The binder covered a surface of YqeC, a selenium-dependent hydroxylase accessory protein from Eubacteriales, made largely of loops, where exposed backbone lay among prolines, other nonpolar side chains and scattered charges.

Target sequence: MDWVRTLQIRPGVTAVIGGGGKTSLLWTLGEELAKKGRKVLLCTTTKIFPFDGLPCVTETGTDALLAARARRNLVCAGTLLDSGKLTAPAAPMAQLQTLFDYVLVEADGSAHLPLKAHAPHEPMIPMEAVQTICVVGASGFGKPIREAAHRPELYARLAGASETDPVTPERAAVVLTAEKLHTRVLVNQAELAVSEAKKLVGLLDCPAVAGSLKLGKIF

The starting design was a 64-residue minibinder that met this surface with two helices.

Starting sequence: MRSDEEERDLDELFREFNRERQRVYNELKAEHGDDITDDEIDEALQPAWDKYRRRRAERRRRYR

Folding the sequences together gives this model.
Amino acid sequence: MDWVRTLQIRPGVTAVIGGGGKTSLLWTLGEELAKKGRKVLLCTTTKIFPFDGLPCVTETGTDALLAARARRNLVCAGTLLDSGKLTAPAAPMAQLQTLFDYVLVEADGSAHLPLKAHAPHEPMIPMEAVQTICVVGASGFGKPIREAAHRPELYARLAGASETDPVTPERAAVVLTAEKLHTRVLVNQAELAVSEAKKLVGLLDCPAVAGSLKLGKIF
Amino acid sequence: MRSDEEERDLDELFREFNRERQRVYNELKAEHGDDITDDEIDEALQPAWDKYRRRRAERRRRYR
């Protein structure tokens, strides 16, 4: 599967927002680009757990980052918190974008839920981002908004619905359109609700695909 | 669905919006540190969101 081509990932800074597989998307894109010989940085502007099996540069100076870049094409960087989570690297994005061919940024927290609505300060998209991918988890279709969406009261309000109403493709499209924080949408986990995922793709007025990062396929 | 011109216009609107909210956010944090709450920050950012929504609606009508 060629996710970089499918999502038309451009060189530079890509922000990933939403829910339902953001970290998996960063990893998938990072590995694909690295295998093609590109220098890739994975990081976050919020708080995430470290990537399994990928050491992360946590030093504040750029020497350790440059050394890691010299040793491997795929590098993670961040500031380690007492909780064991990572937050943003000490180096500013303006500098990071000059050191790597691609910087892939998890720019949003979702409380591990497949969907979310955003407070005015969210997401924390770097000014340098050349594109923003919003991930929607198809695992949320059919579930009550209060169970499937982070910030469910806000989600329901944007959708013109109640928190007890189910997430539907129509409601998700209304929320995404009302916020318009993205340039592209990936409806991930689509194997769990193919008809609904395809319906959502058809309702959006931006480039969108229904797929499964887990299965490595487009639907 | 959208032409290249419409996409560039919408992208410019988003970049202006994102720059404006980051500037306001940074100014509030620099002035108040941890004394300002998320709710107070969000209230201060709401005008930028309202402007963004309004300008998007105007541009979409132009290209419909």
């Amino acid at each position: 599967m060629d996710w970089v081509r499918t999502l038309q990932i451009r060189p530079g800074v890509t922000a990933v927002i939403g829910g339902g597989g953001k970290t998996s998307l960063l990893w998938t894109l990072g590995e694909e680009l690295a295998k093609k010989g590109r220098k890739v940085l994975l990081c976050t502007t919020t708080k995430i757990f470290p990537f399994d099996g990928l050491p992360c540069v946590t030093e504040t100076g750029t020497d350790a980052l440059l050394a890691a870049r010299a040793r491997r094409n795929l590098v993670c960087a961040g500031t380690l918190l007492d909780s064991g989570k990572l937050t943003a690297p000490a180096a500013p994005m303006a500098q990071l974008q000059t050191l790597f061919d691609y910087v892939l940024v998890e720019a949003d927290g979702s409380a591990h839920l497949p969907l979310k609505a955003h407070a005015p300060h969210e997401p924390m998209i770097p000014m340098e981002a050349v594109q923003t991918i919003c991930v929607v988890g198809a695992s949320g279709f059919g579930k009550p908004i209060r169970e499937a969406a982070h910030r469910p009261e806000l989600y329901a309000r944007l959708a013109g619905a109640s928190e007890t109403d189910p997430v539907t493709p129509e409601r998700a499209a209304v929320v995404l359109t009302a916020e318009k924080l993205h340039t592209r949408v990936l409806v991930n986990q689509a194997e769990l609700a193919v008809s609904e995922a395809k319906k959502l793709v058809g309702l959006l007025d931006c480039p969108a695909v229904a797929g499964s990062l887990k299965l490595g396929k487009i639907f | 669905m959208r032409s290249d011109e419409e996409e560039r216009d919408l992208d410019e609107l988003f970049r202006e919006f994102n720059r404006e909210r980051q500037r306001v956010y940074n100014e509030l944090k620099a002035e108040h540190g941890d004394d300002i709450t998320d709710d107070e920050i969000d209230e201060a950012l709401q005008p930028a969101w309202d402007k963004y929504r309004r300008r998007r609606a105007e541009r979409r009508r132009r290209y419909r």

All structures and outcomes here were computed rather than measured, so real binding may differ. Each mutant was built on, and compared with, the best design so far, called the template.

## Mutant 1: Y52N

Binder Y52, in helix 2, hydrogen-bonded to the backbone of target K180. Modelling Y52N suggested poorer binding. Asparagine made no lasting contact, probably because it was too short to span the gap.

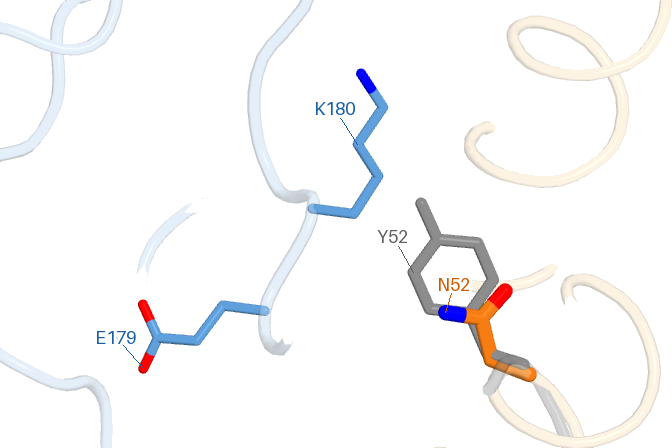
Y52N beside target E179 and K180, with the old side chain gray, the new one orange and target residues blue. Here and below, any dashes link polar atoms that lie close in one sampled model; the description keeps to bonds found in a majority of the models.

## Mutant 2: F14W

In helix 1, binder F14 rested against target I125 and L181. Under F14W, predicted binding was far worse. No reliable pose emerged; the larger ring may not have fitted this nonpolar patch.

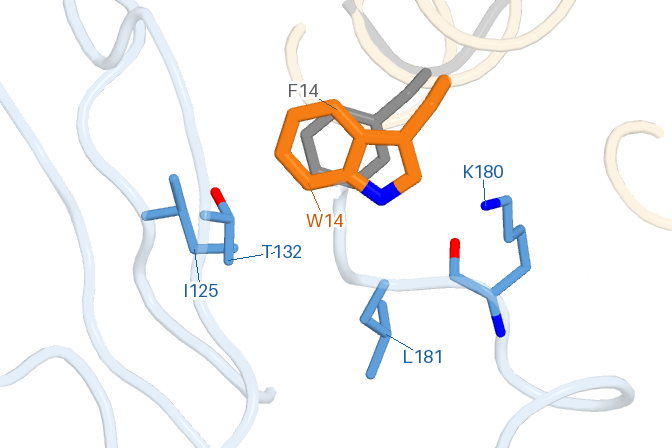
F14W with target I125, T132, K180 and L181.

## Mutant 3: Y25W

Farther along helix 1, binder Y25 touched target H121 and M124. With Y25W, the complex was expected to form less readily. Tryptophan kept H121 but lost M124, suggesting that ring shape mattered more than added surface.

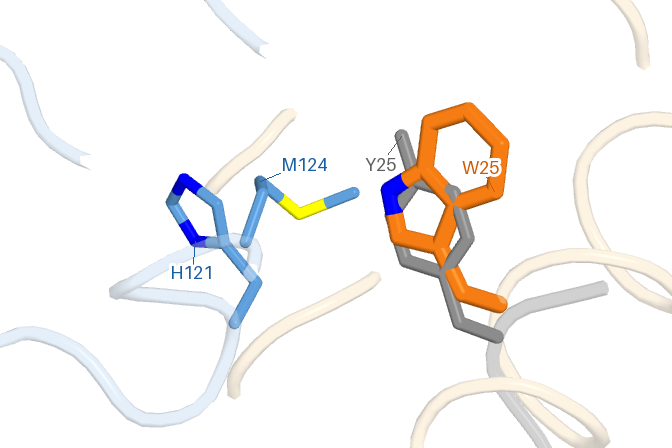
Y25W with target H121 and M124.

## Mutant 4: Y25F/D42Y/R56E

Besides Y25, this mutant changed two helix 2 residues. Binder D42 lay against target P120 and hydrogen-bonded to H121, while R56 touched target K180 and bonded to the backbone of T177 and A178. The predicted affinity trailed the template's by a wide margin.

In a shifted pose, E56 formed a salt bridge with target K180, but F25 lost M124, and the hydrogen bonds from positions 42 and 56 vanished. These losses plausibly outweighed the gains, though no single edit could be blamed.

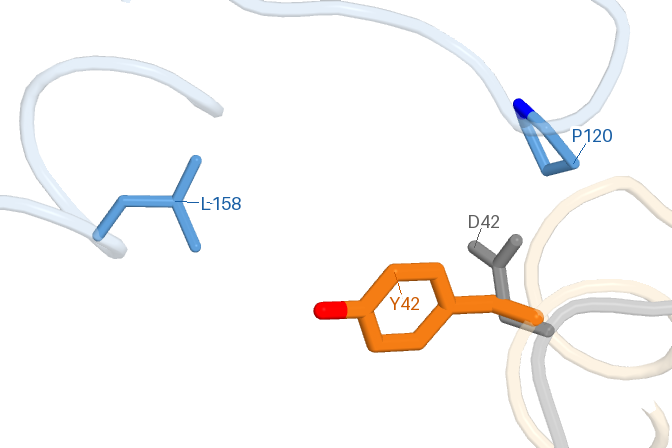
D42Y with target P120 and L158, the old binder laid onto the new pose.

## Mutant 5: W49I

Binder W49, in helix 2, contacted target P120, E179 and L181 and hydrogen-bonded to the P120 backbone. The affinity prediction for W49I was a steep decline. The binder could not be placed with confidence, perhaps because short, branched isoleucine offered neither reach nor a polar group.

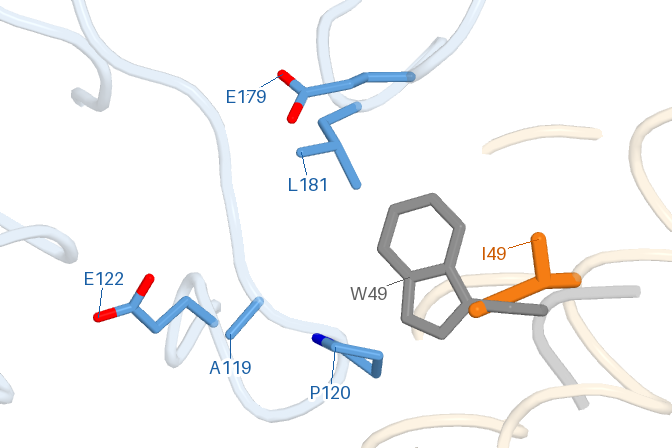
W49I with target P120, E179 and L181.

## Mutant 6: W49R

The same tryptophan, lying against target P120, E179 and L181, next became arginine. Modelling suggested better binding, and W49R entered the template.

R49 leaned on target K180 and the pose shifted. Binder D11 gained salt bridges to target R10 and R184, and E7 reached target P207, while some older helix 1 contacts disappeared. A long, flexible, polar side chain may have permitted a rearrangement that isoleucine could not support.

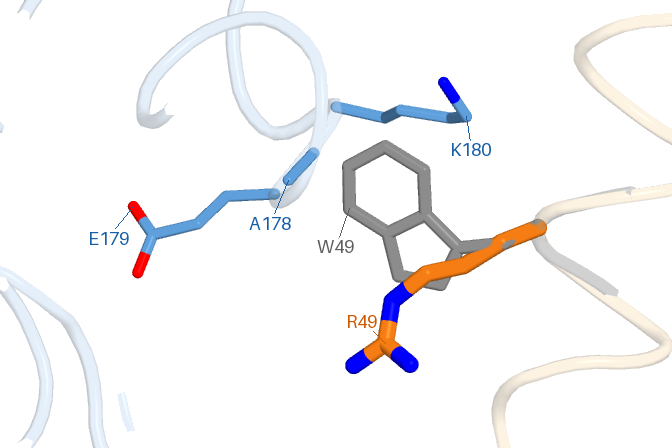
W49R with target A178, E179 and K180, the old binder laid onto the new pose.

## Mutant 7: D11P/F17E/Y52H

Binder D11, in helix 1, now paired with two target arginines, and F17 and Y52 both touched target K180. Under these three edits, predicted binding was far worse, with no dependable pose. Proline removed the charge and could have distorted the helix, but losing either large ring might also have contributed.

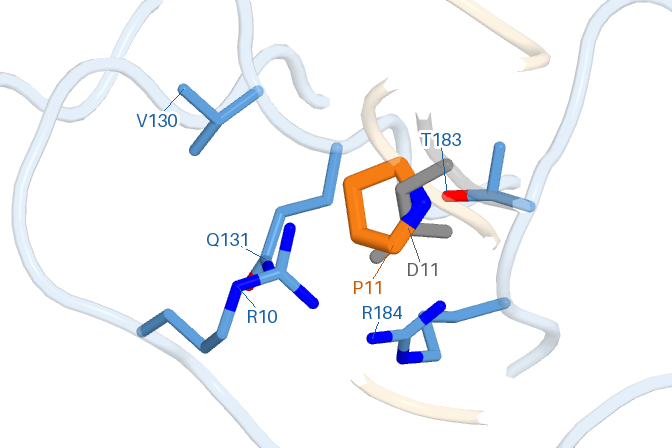
D11P with target R10, T183 and R184, the mutant laid onto the earlier pose.

## Mutant 8: E7P/F14E/R19Q

Along helix 1, binder E7 touched target P207, F14 met T132, L181 and T183, and R19 met M127. With these edits, the complex was expected to form less readily.

P7 had no steady partner and E14 lost target T132, although Q19 added a bond to the M127 backbone. A helical proline and a charge beside nonpolar surface were both plausible costs.

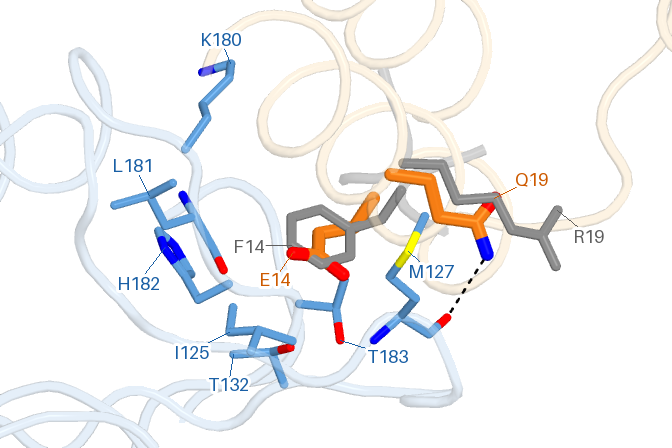
F14E and R19Q with target M127, T132, L181 and T183.

## Mutant 9: D4L

Binder D4, early in helix 1, only grazed target Q8. The affinity predicted for D4L roughly equalled the template's, and the edit was not kept. Leucine settled against Q8, but this peripheral contact apparently added little.

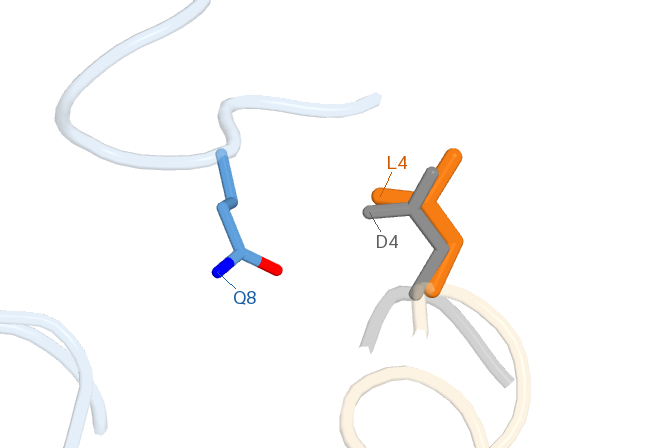
D4L with target Q8.

## Mutant 10: R21L

Binder R21, in helix 1, lay against target L181. The affinity prediction for R21L was a sharp drop, and no convincing pose remained. That single contact did not explain so large a loss; arginine's length or polar tip may have mattered.

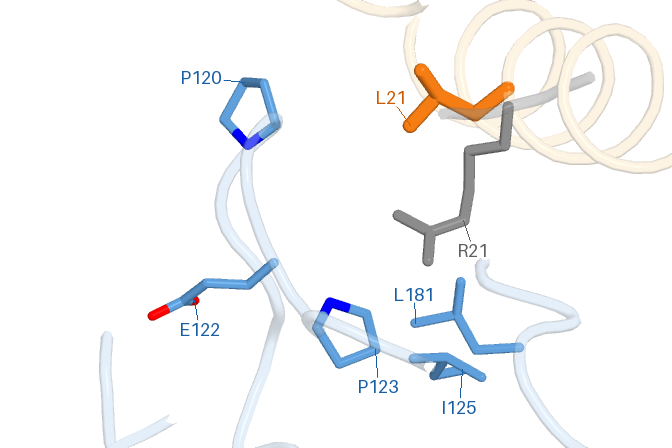
R21L with target P120, E122, P123 and L181.

## Mutant 11: R60I

Late in helix 2, binder R60 formed a salt bridge with target D205. Modelling R60I suggested much poorer binding. Isoleucine scarcely reached D205, and contacts gained along helix 1 apparently could not replace the charge pair.

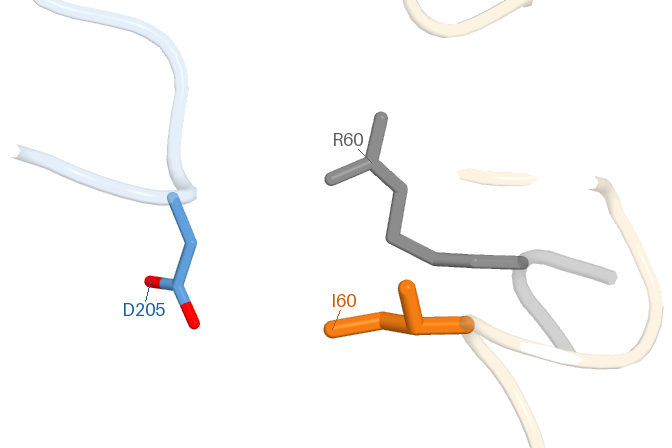
R60I with target D205.

## Mutant 12: E7M/Q22H/I41L

Binder E7 touched target P207, Q22 touched M127 and bonded to the I125 backbone, and I41, in helix 2, met P120. Under E7M/Q22H/I41L, predicted binding was better, and all three edits joined W49R in the template.

M7 stayed on target P207, and L41 covered both P120 and H121. H22 bonded to the backbone of target I125 and M127 while resting on P126 and M127. The binder's N-terminus also gained contacts with target R5 and Q8. Fuller coverage of the loops probably helped, but no edit was tested alone.

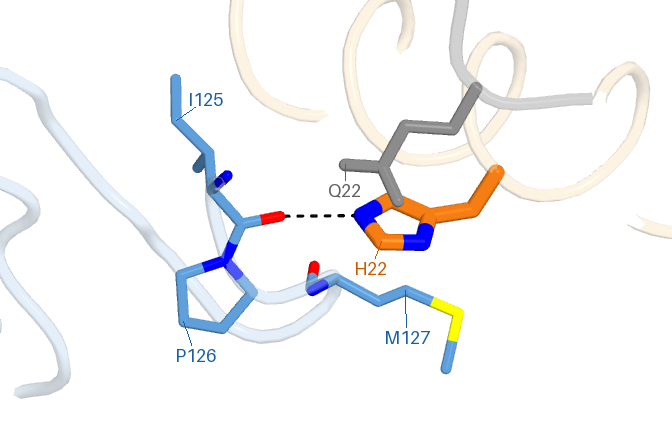
Q22H with target I125, P126 and M127.

## Mutant 13: R2T/L45M/R56K

Binder R2, in the N-terminal loop, lay along target D205, C206 and P207, and L45, in helix 2, brushed P120. R56 hydrogen-bonded to target K180 and H182 and paired with D205. With these edits, the complex was expected to form less readily.

T2 kept only a backbone bond to target Q8, M45 had no stable contact, and K56 retained just the salt bridge. Charge alone perhaps could not replace arginine's several hydrogen-bond donors, although the three effects were inseparable.

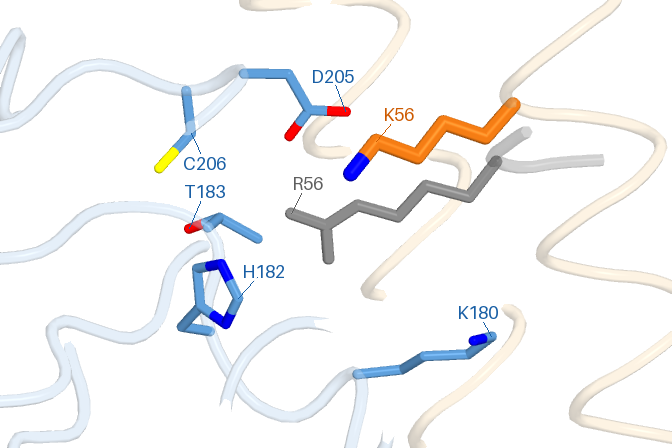
R56K with target K180, H182 and D205.

## Mutant 14: H22D

Binder H22, in helix 1, held the target loop from I125 to M127. The affinity predicted for H22D fell far below the template's. The pose shifted and aspartate found no steady partner, probably because it could neither pack like histidine nor donate hydrogen bonds as histidine and glutamine could.

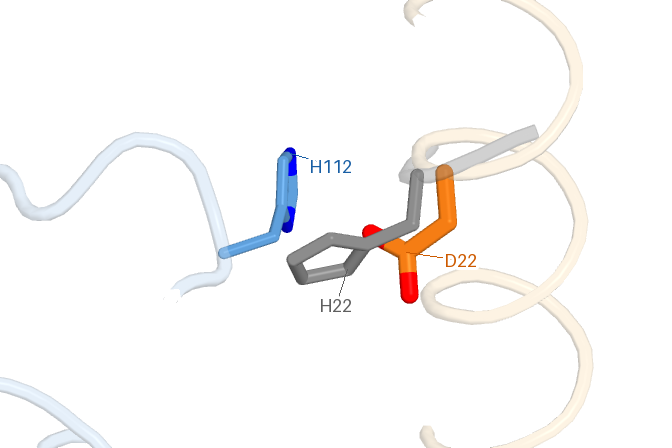
H22D with target H112, the old binder laid onto the new pose.

## Mutant 15: N18W

Binder N18, in helix 1, hydrogen-bonded to the backbone of target P126. The affinity prediction for N18W showed little departure from the template, which was retained. Tryptophan contacted target P123, I125 and L181 and bonded to the I125 backbone, apparently an even trade.

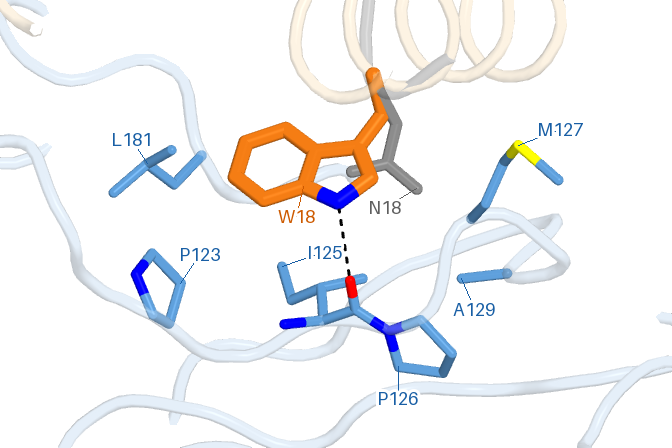
N18W with target P123, I125, P126 and L181.

## What the predictions favored

The best design was mutant 12, carrying E7M/Q22H/I41L/W49R. It was predicted to bind far better than the start, through a confidently modelled interface.

Final sequence: MRSDEEMRDLDELFREFNRERHRVYNELKAEHGDDITDDELDEALQPARDKYRRRRAERRRRYR

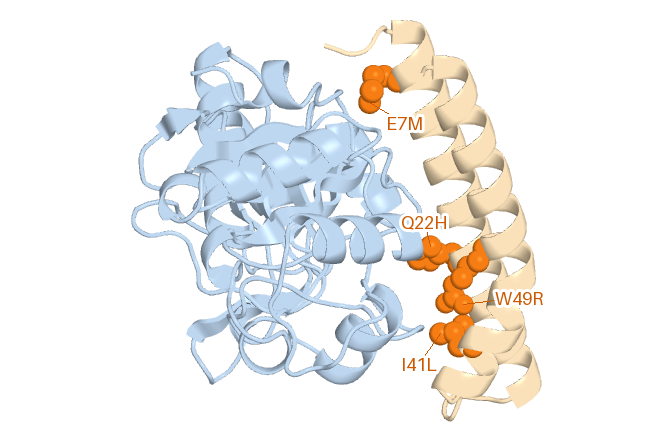
The final complex, with the target pale blue, the binder pale orange and side chains that differ from the start as orange spheres.

On binder helix 1, the predictions favored an acid at 11 facing target R10 and R184, phenylalanine at 14, arginine at 21, and a hydrogen-bond donor such as histidine at 22 for the exposed loop backbone. On helix 2, they favored tyrosine at 52 beside target K180 and arginines at 56 and 60 near D205. Arginine was preferred at 49, possibly through the pose, since it was not among the final contacts. Nonpolar residues at 7 and 41 suited the target's prolines, while 4 and 18 each tolerated a nonpolar replacement.

The changes to avoid were tryptophan at 14 or 25, aliphatic residues at 21, 49 or 60, aspartate at 22, a short side chain at 52 and, judging only from combined edits, proline in helix 1.